The target is a type II toxin-antitoxin system death-on-curing family toxin from Cyanophyceae.

Target sequence: MQKQFEAPRQADRAVWCTAGVRDAGLLDSALTQPQATFGGELLHPTLAEQAAAYLYHLSKNHPFVDGNKRTAFAVMDTFLRLNGKRLLLTNGDAYDLVMQVAQGQIEKPVLASLIAAAIESLP

Starting binder sequence: PPPGGRGIPDPREIVEMVFDLFKKNPDFMKIFKVDPKNEEAQKIIEKLYDKKLEEAVKKYKEKQ

Predicted structure:
């Protein structure tokens, strides 16, 4: 008889205990930033700013076991697509962008501007 | 999606979608490890990633 305390049950735990999450607290912290409010107003009012917050905070918090940069990019990209936007970056440009964010070379407002210039509406 | 035409998907569902995508397509863990000398392989991986993510997004939206 053995109960797996870390095994997810839909009633008892968030999906963050799946393989691939190194630190659920750091993940939750990063994921609360894009839609964070102050005084009832979004701190990131535009989609590009919210997308930047995803990439920035996931890259900085390093919450995954492996592939933090790739996963952070994919989360941001998925967020944009779910909101009807398409990111116009080659794989090489995406790699350079993600590396610069992770290395502290691009701050969140600049990242938001770069994303805003690189998105278009999906058909 | 919320009323007002601006959907804010649950970010935990987004992470789950990405994990599922990478689990089913292990080559996508290489999308930022492409050797510049192997540009053709990079284009193939990039195109498949775009296609598979588009499919996953459509499936998610169908469940709204």
């Amino acid at each position: 008889m053995q109960k797996q305390f870390e095994a997810p049950r839909q009633a008892d735990r968030a999906v963050w205990c799946t393989a691939g999450v190194r630190d659920a607290g750091l993940l939750d912290s990063a994921l609360t930033q894009p839609q964070a409010t102050f005084g009832g107003e979004l701190l990131h009012p535009t989609l590009a700013e919210q997308a930047a917050a995803y990439l920035y905070h996931l890259s900085k918090n390093h919450p995954f076991v492996d592939g933090n940069k790739r996963t952070a990019f994919a989360v941001m990209d998925t967020f944009l697509r779910l909101n009807g936007k398409r990111l116009l970056l080659t794989n090489g440009d995406a790699y350079d962008l993600v590396m610069q964010v992770a290395q502290g070379q691009i701050e969140k407002p600049v990242l938001a501007s770069l994303i805003a210039a690189a998105i278009e509406s999906l058909p | 999606p919320p009323p007002g035409g601006r959907g804010i998907p649950d970010p935990r569902e987004i992470v789950e979608m990405v994990f599922d995508l990478f689990k089913k397509n292990p080559d996508f863990m290489k999308i930022f490890k492409v050797d510049p000398k192997n540009e053709e392989a990079q284009k193939i991986i990039e195109k498949l990633y775009d296609k598979k993510l588009e499919e996953a997004v459509k499936k998610y939206k169908e469940k709204q």

Nothing here was measured at the bench: the structures and all effects on binding are a model's predictions.

The first variant put M17Y/Q42E into the starting binder, which served as the template. Met17, in the first helix, had rested on the target's Thr78, and Gln42, in the third, on its Asn91. The variant ranked far lower, and the model could not place it reliably on the target. A bulky ring beside Thr78 or a new charge near Asn91 may have been responsible.

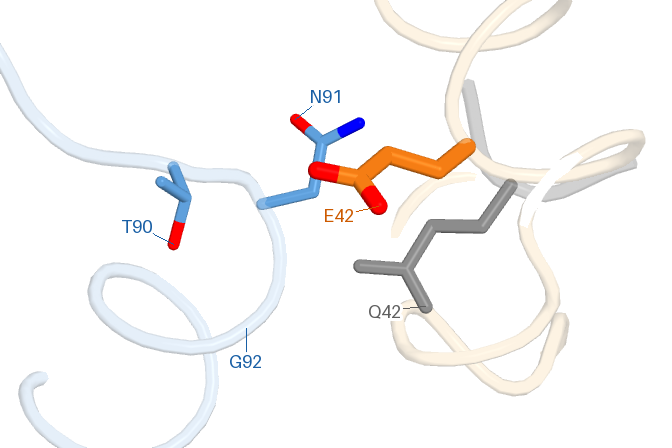
Q42E near target Thr90, Asn91 and Gly92, with the old side chain gray, the new one orange and target residues blue. Here and below, any dashes link polar atoms that lie close in one sampled model; a bond that most other predictions lack is treated as absent in the text.

V57E/Y60F changed the far end of the third helix, where Val57 lay against target Arg81 and Leu82, and Tyr60 against Leu82. It came out far behind in the prediction. No dependable pose emerged. Tyr60 lost only a hydroxyl, so the likelier cause was replacing valine with a carboxylate beside a hydrophobic leucine, though the mutations were not tested apart.

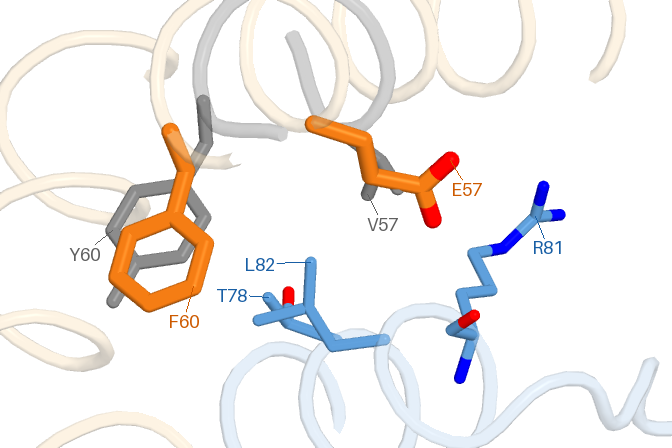
V57E/Y60F with target Thr78, Arg81 and Leu82.

In G7E/F22S, loop residue Gly7 had no lasting contact, while Phe22 of the first helix leaned on target Arg70 and Ala74. The ranking stayed about level, and the template was kept. Glu7 grazed target Asn83, and Ser22 made no consistent contact. The binder's Met29, Ile31 and Lys33 picked up packing against target Thr71, Phe73 and Arg70, respectively, perhaps making up for the missing ring.

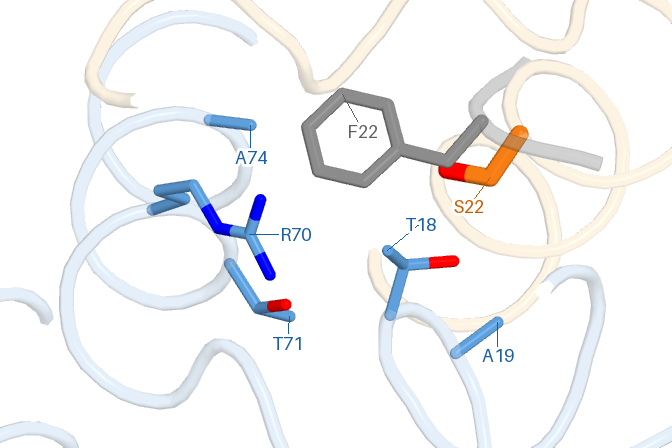
F22S with target Thr18, Ala19, Arg70, Thr71 and Ala74.

E46Y/E54T replaced two glutamates in the third helix: Glu46 had lain against target Asn91, and Glu54 had only brushed Arg81. This variant ranked higher and became the template. Tyr46 nestled among target Phe73, Thr90, Asn91 and Ala94 and hydrogen-bonded to the backbone of Leu89. Thr54 hydrogen-bonded to target Arg81, and the binder's Tyr49 reached Ala74. An aromatic ring plausibly suited this partly nonpolar patch better than a carboxylate, although either mutation could have contributed.

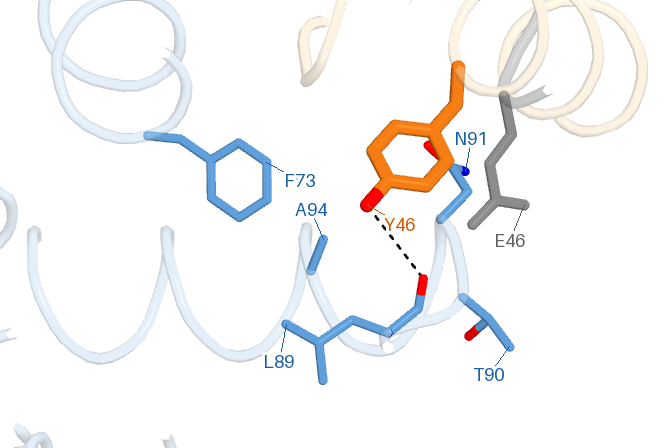
E46Y with target Phe73, Leu89, Thr90, Asn91 and Ala94.

Y46S/K61R removed that ring and changed Lys61, near the binder's C-terminus, which had touched target Leu82 and hydrogen-bonded to the Arg81 backbone. The prediction put it behind the template. Arg61 kept those contacts and added a bond to the Leu82 backbone, but Ser46 only skimmed target Asn91. Serine was probably too small to cover the patch around Phe73.

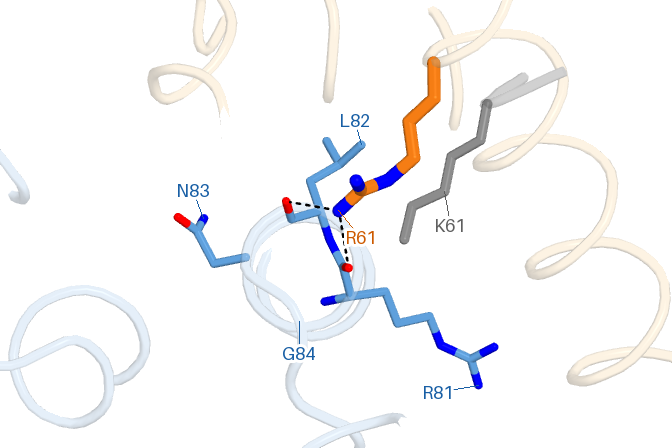
K61R with target Arg81, Leu82, Asn83 and Gly84.

Y46H/D50S set a smaller ring into the same patch and replaced Asp50, which had held target Arg81 through a salt bridge and a backbone hydrogen bond. It ranked lower. His46 reached only target Asn91, while Ser50 hydrogen-bonded to Arg81 without the charge pairing. As with serine, losing the tyrosine's broad contact offered a likely explanation, with the lost salt bridge a possible addition.

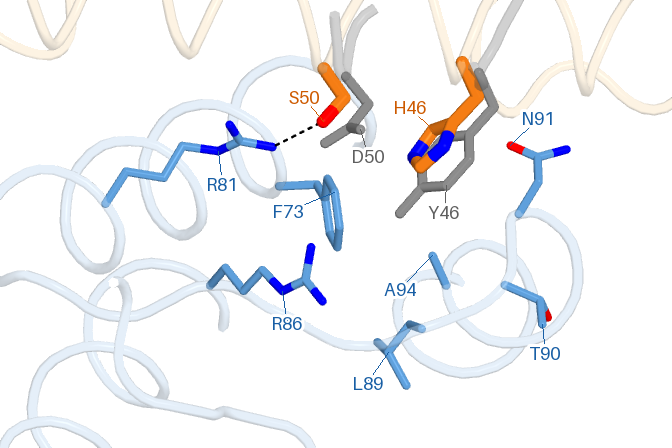
Y46H/D50S with target Phe73, Arg81, Arg86, Leu89, Thr90, Asn91 and Ala94.

Next came Y49K/T54N, also in the third helix. Tyr49 had covered target Phe73 and Ala74 and hydrogen-bonded to Asp77; Thr54 had bonded to Arg81. The variant fell far behind in the prediction. Asn54 preserved its bond, and Lys49 formed a salt bridge with target Asp77, but it gave up the ring's packing and sat near the like-charged Arg81. The new ion pair seemed a poor trade for an aromatic side chain.

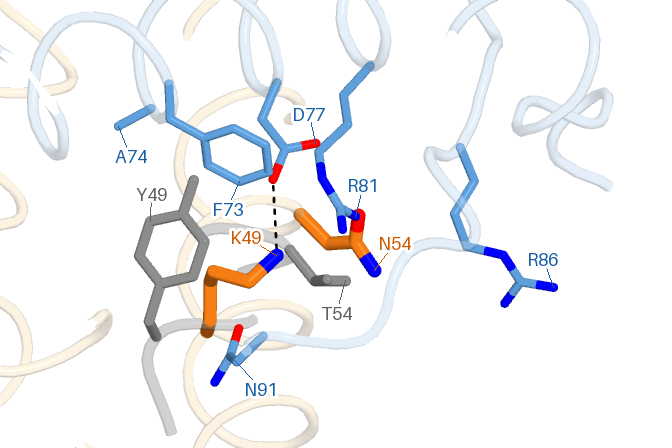
Y49K/T54N with target Phe73, Ala74, Asp77, Arg81, Arg86 and Asn91.

E16L/Y49G stripped away the Tyr49 side chain and changed Glu16, a first-helix residue in faint contact with target Trp16. It ranked much lower. Leu16 met target Val15, but Gly49 held nothing, and the binder's Ile31, Tyr46 and Asp50 each lost contact with a partner. This again pointed to Tyr49, although glycine might also have weakened the helix.

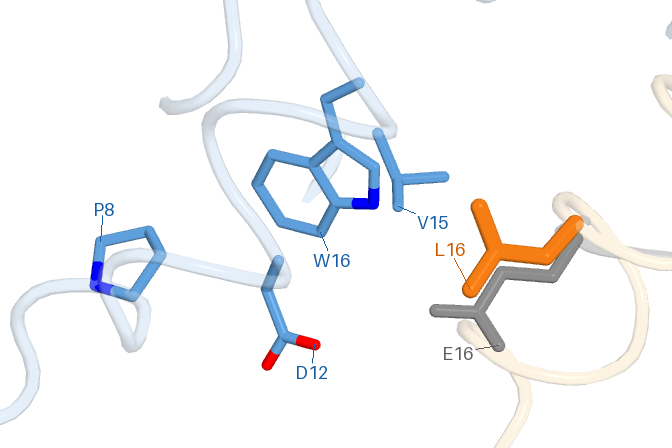
E16L with target Pro8, Asp12, Val15 and Trp16.

In Q42H/L53W, Gln42 had been just within reach of target Asn91, while Leu53, midway along the third helix, sat against Asp77, Thr78 and Arg81. The result was a large drop in rank. His42 settled on target Asn91, and Trp53 contacted Ala74, Thr78 and Arg81, with a hydrogen bond to Thr78. However, the binder's Tyr46 lost Thr90, Tyr49 lost Ala74, and Asp50 lost its backbone bond to Arg81, suggesting that the indole had nudged the helix out of place.

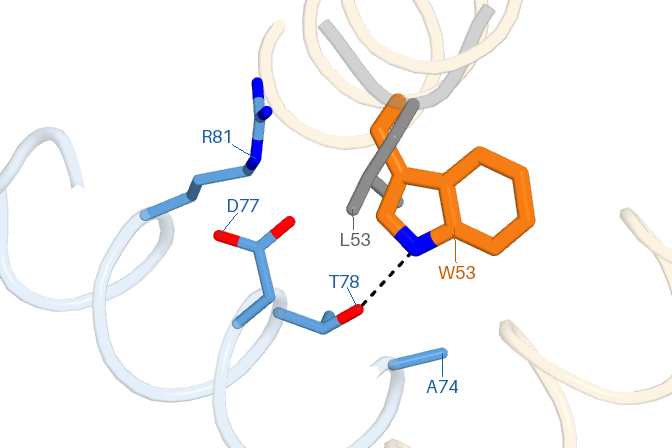
L53W with target Ala74, Asp77, Thr78 and Arg81.

V18I/M29E altered Val18, which faced target Ala74 and Val75 from the first helix, and second-helix Met29, which touched Arg70 and made a backbone hydrogen bond with it. It ranked alongside the template and was not adopted. Ile18 shifted to target Thr71 and Ala74, and Glu29 retained the Arg70 contacts. One swap was conservative, and the other involved a bond that probably depended little on the side chain.

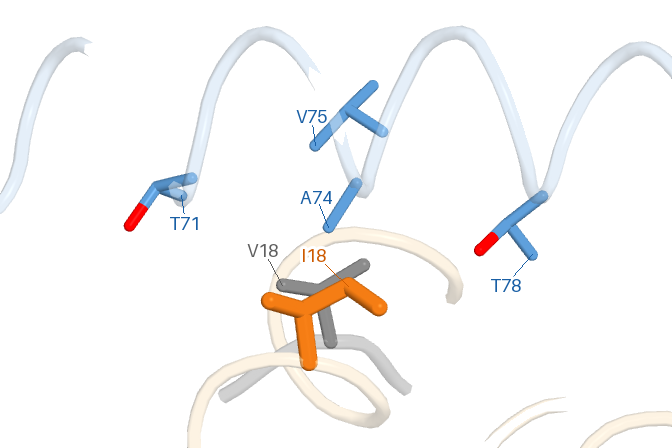
V18I with target Thr71, Ala74, Val75 and Thr78.

I8R/M29Y revisited Met29 at target Arg70 and changed Ile8, a loop residue resting on target Phe79. The prediction showed no real difference, so the template stayed. Arg8 lay along target Gln35 and hydrogen-bonded to Gln50, perhaps offsetting the lost hydrophobic contact. Tyr29 held Arg70 just as methionine and glutamate had, supporting a tolerant position.

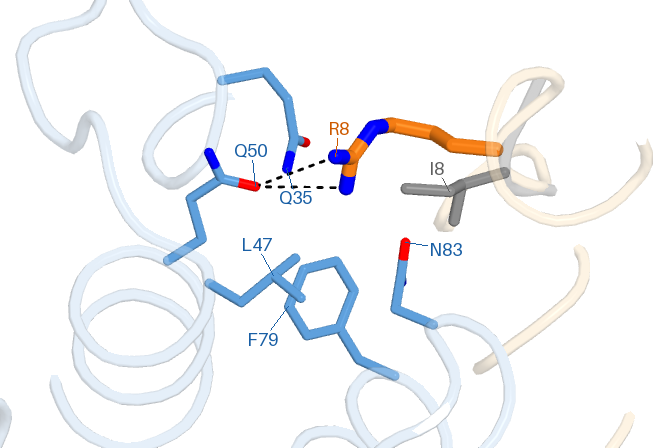
I8R with target Gln35, Leu47, Gln50, Phe79 and Asn83.

E16K/Q42K placed lysines at the rim, where Glu16 and Gln42 had made glancing contact with target Trp16 and Asn91, respectively. This variant came out behind. Lys16 found no regular partner, Lys42 still only brushed Asn91, and the binder's Tyr46 let go of target Thr90. These small changes did not clearly explain the result.

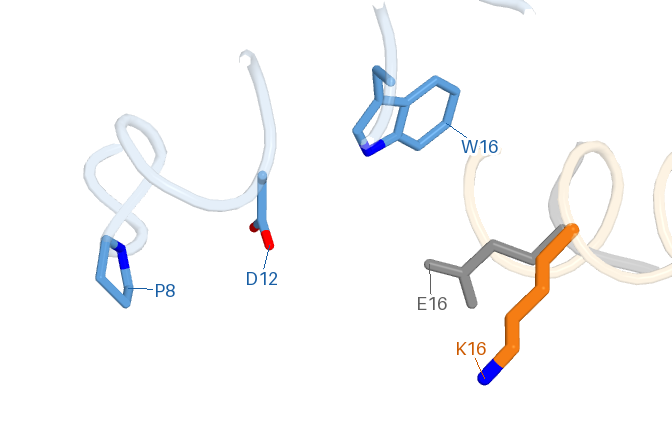
E16K with target Pro8, Asp12 and Trp16.

I14Q/V57A changed Ile14, set in the first helix among target Val75, Thr78, Phe79 and Leu82, together with Val57, which lay against Arg81. It ranked far below the template. The model found no convincing way to dock it. A polar amide in a largely hydrophobic pocket was a likely cause, but shortening Val57 could also have mattered.

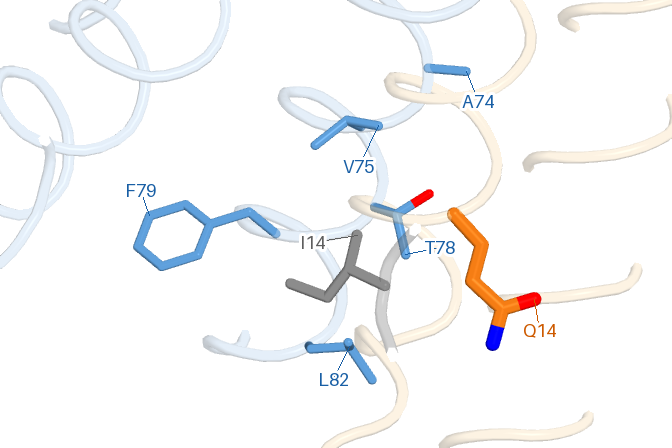
I14Q, laid onto the template's pose, with target Ala74, Val75, Thr78, Phe79 and Leu82.

E16K/D50K reversed the charges of Glu16, at the edge of target Trp16, and Asp50, the salt-bridge partner of target Arg81. The variant drew about even and was not carried forward. Lys16 now rested on Trp16, while Lys50 paired with target Asp77 and hydrogen-bonded to the Leu87 backbone. With both charges available nearby, position 50 apparently could switch partners. The result also cast suspicion on Q42K in the earlier lysine pair.

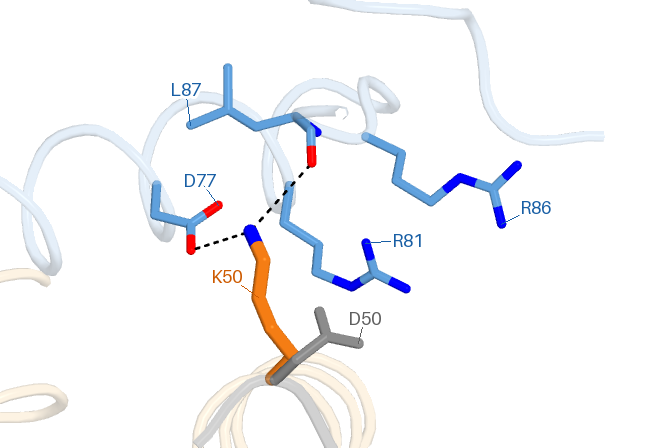
D50K with target Asp77, Arg81, Arg86 and Leu87.

M17I/V34E changed Met17, on target Thr78, and Val34, a loop residue with no persistent contact. It came out ahead in the prediction and took over as the template. Ile17 stayed on Thr78, and Glu34 just reached target Tyr95. The binder's Ile31 gained a backbone hydrogen bond with Arg70, and its Asp35 moved onto Tyr95, albeit near the like-charged Asp96. Meanwhile, Ile14 lost target Leu82 and Tyr46 lost Thr90. The loop may have seated better, but neither mutation's own contacts accounted for the gain.

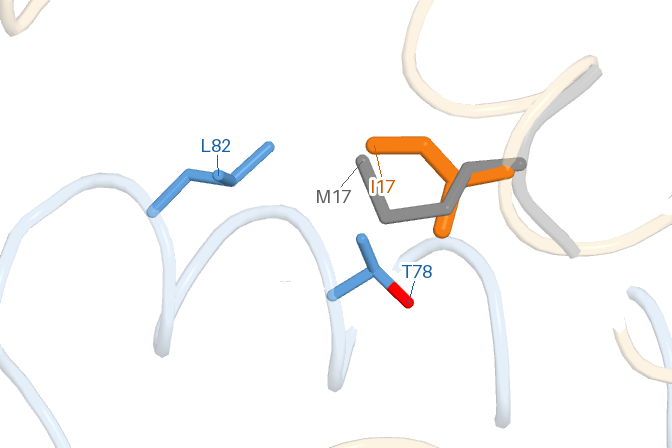
M17I with target Thr78 and Leu82.

F32N/D35E lay in that loop. Phe32 had been surrounded by target Arg70, Phe73, Ala94, Tyr95 and Val98, with Asp35 on Tyr95 near Asp96. The variant ranked lower. Asn32 kept only Tyr95, Glu35 lost touch with the target, and the binder's Pro36 left Asn91 and Tyr95. A small amide probably could not fill the hydrophobic hollow, although the change at 35 may also have loosened the loop.

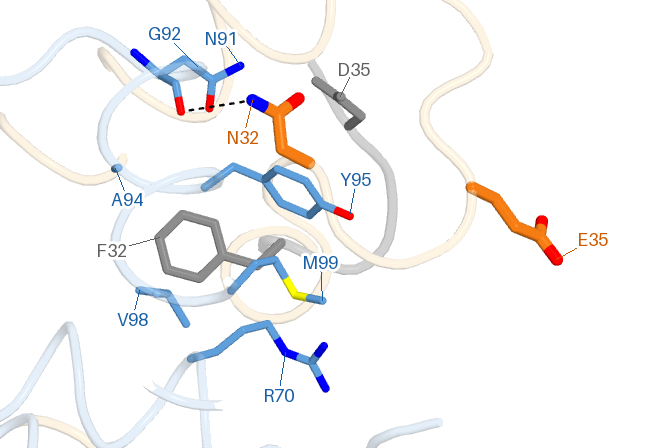
F32N/D35E with target Arg70, Asn91, Gly92, Ala94, Tyr95, Val98 and Met99.

K23E/K43E reversed the charges of first-helix Lys23, which stood clear of the target, and third-helix Lys43, which grazed its Asn91. The ranking hardly moved, leaving the template in place. The glutamates were as uninvolved as the lysines, as expected of mostly exposed positions, and small gains and losses elsewhere seemed to cancel.

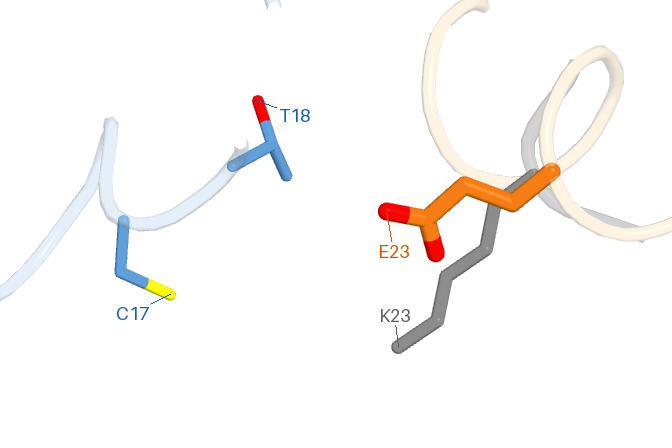
K23E with target Cys17 and Thr18.

I14M/D35Y changed Ile14, now against target Val75, Thr78 and Phe79, and Asp35, on Tyr95 beside Asp96. It finished behind the template in the prediction. Met14 additionally reached target Tyr54 and Leu82, and Tyr35 lay on Gly92 and Tyr95 without the charge repulsion. Yet the binder's Ile31 lost its packing with Arg70, and Pro36 again left Asn91 and Tyr95. Both larger replacements for Asp35 thus accompanied a displaced proline, hinting at a disturbed loop, though a cost from the flexible methionine remained possible.

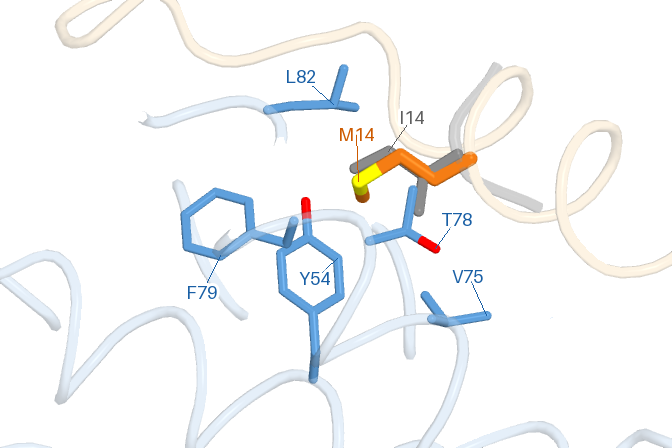
I14M with target Tyr54, Val75, Thr78, Phe79 and Leu82.

The best design overall carried M17I/V34E/E46Y/E54T. It ranked far higher than the starting binder, with a confidently predicted interface.

Final binder sequence: PPPGGRGIPDPREIVEIVFDLFKKNPDFMKIFKEDPKNEEAQKIIYKLYDKKLTEAVKKYKEKQ

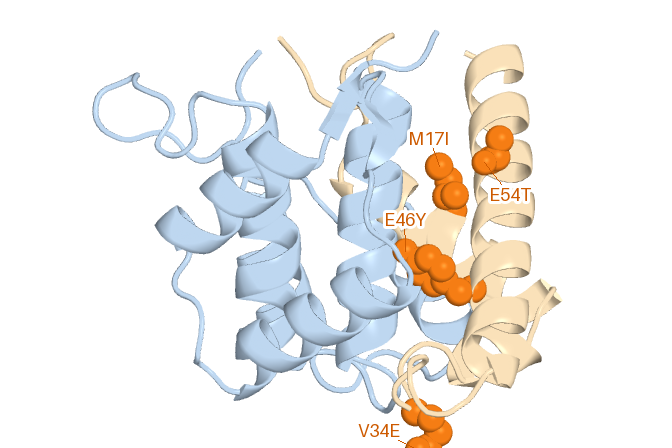
The final complex, with the target pale blue, the binder pale orange and side chains that differ from the start as orange spheres.

Taken together, the predictions favored hydrophobic and aromatic cover along the target helix running from Arg70 to Leu82 and the neighboring surface at Ala94 and Tyr95. Aromatic binder residues gathered around target Phe73: Phe32 in the hollow, Tyr46 toward Asn91, and Tyr49 with a hydrogen bond to Asp77. Medium-sized aliphatic side chains suited binder positions 14, 17, 18, 53 and 57, along target Ala74 to Leu82. Polar residues at 50, 54 and 61 engaged target Arg81. The binder's Pro11, Val15 and Phe19 and the salt bridge from its Arg12 to target Asp28 also formed part of the interface but were never varied.

The predictions disfavored small or polar replacements at binder positions 32, 46 and 49, a polar residue at 14, large rings at 17 or 53, glutamate or alanine at 57, and larger residues at 35. No variant that changed Gln42 kept its rank either. Positions 7, 8, 22, 23, 29 and 43 appeared more forgiving, and 50 accepted either charge. Because mutations always came in pairs, each of these preferences remained an inference, and added contacts at one position often came with losses among its neighbors.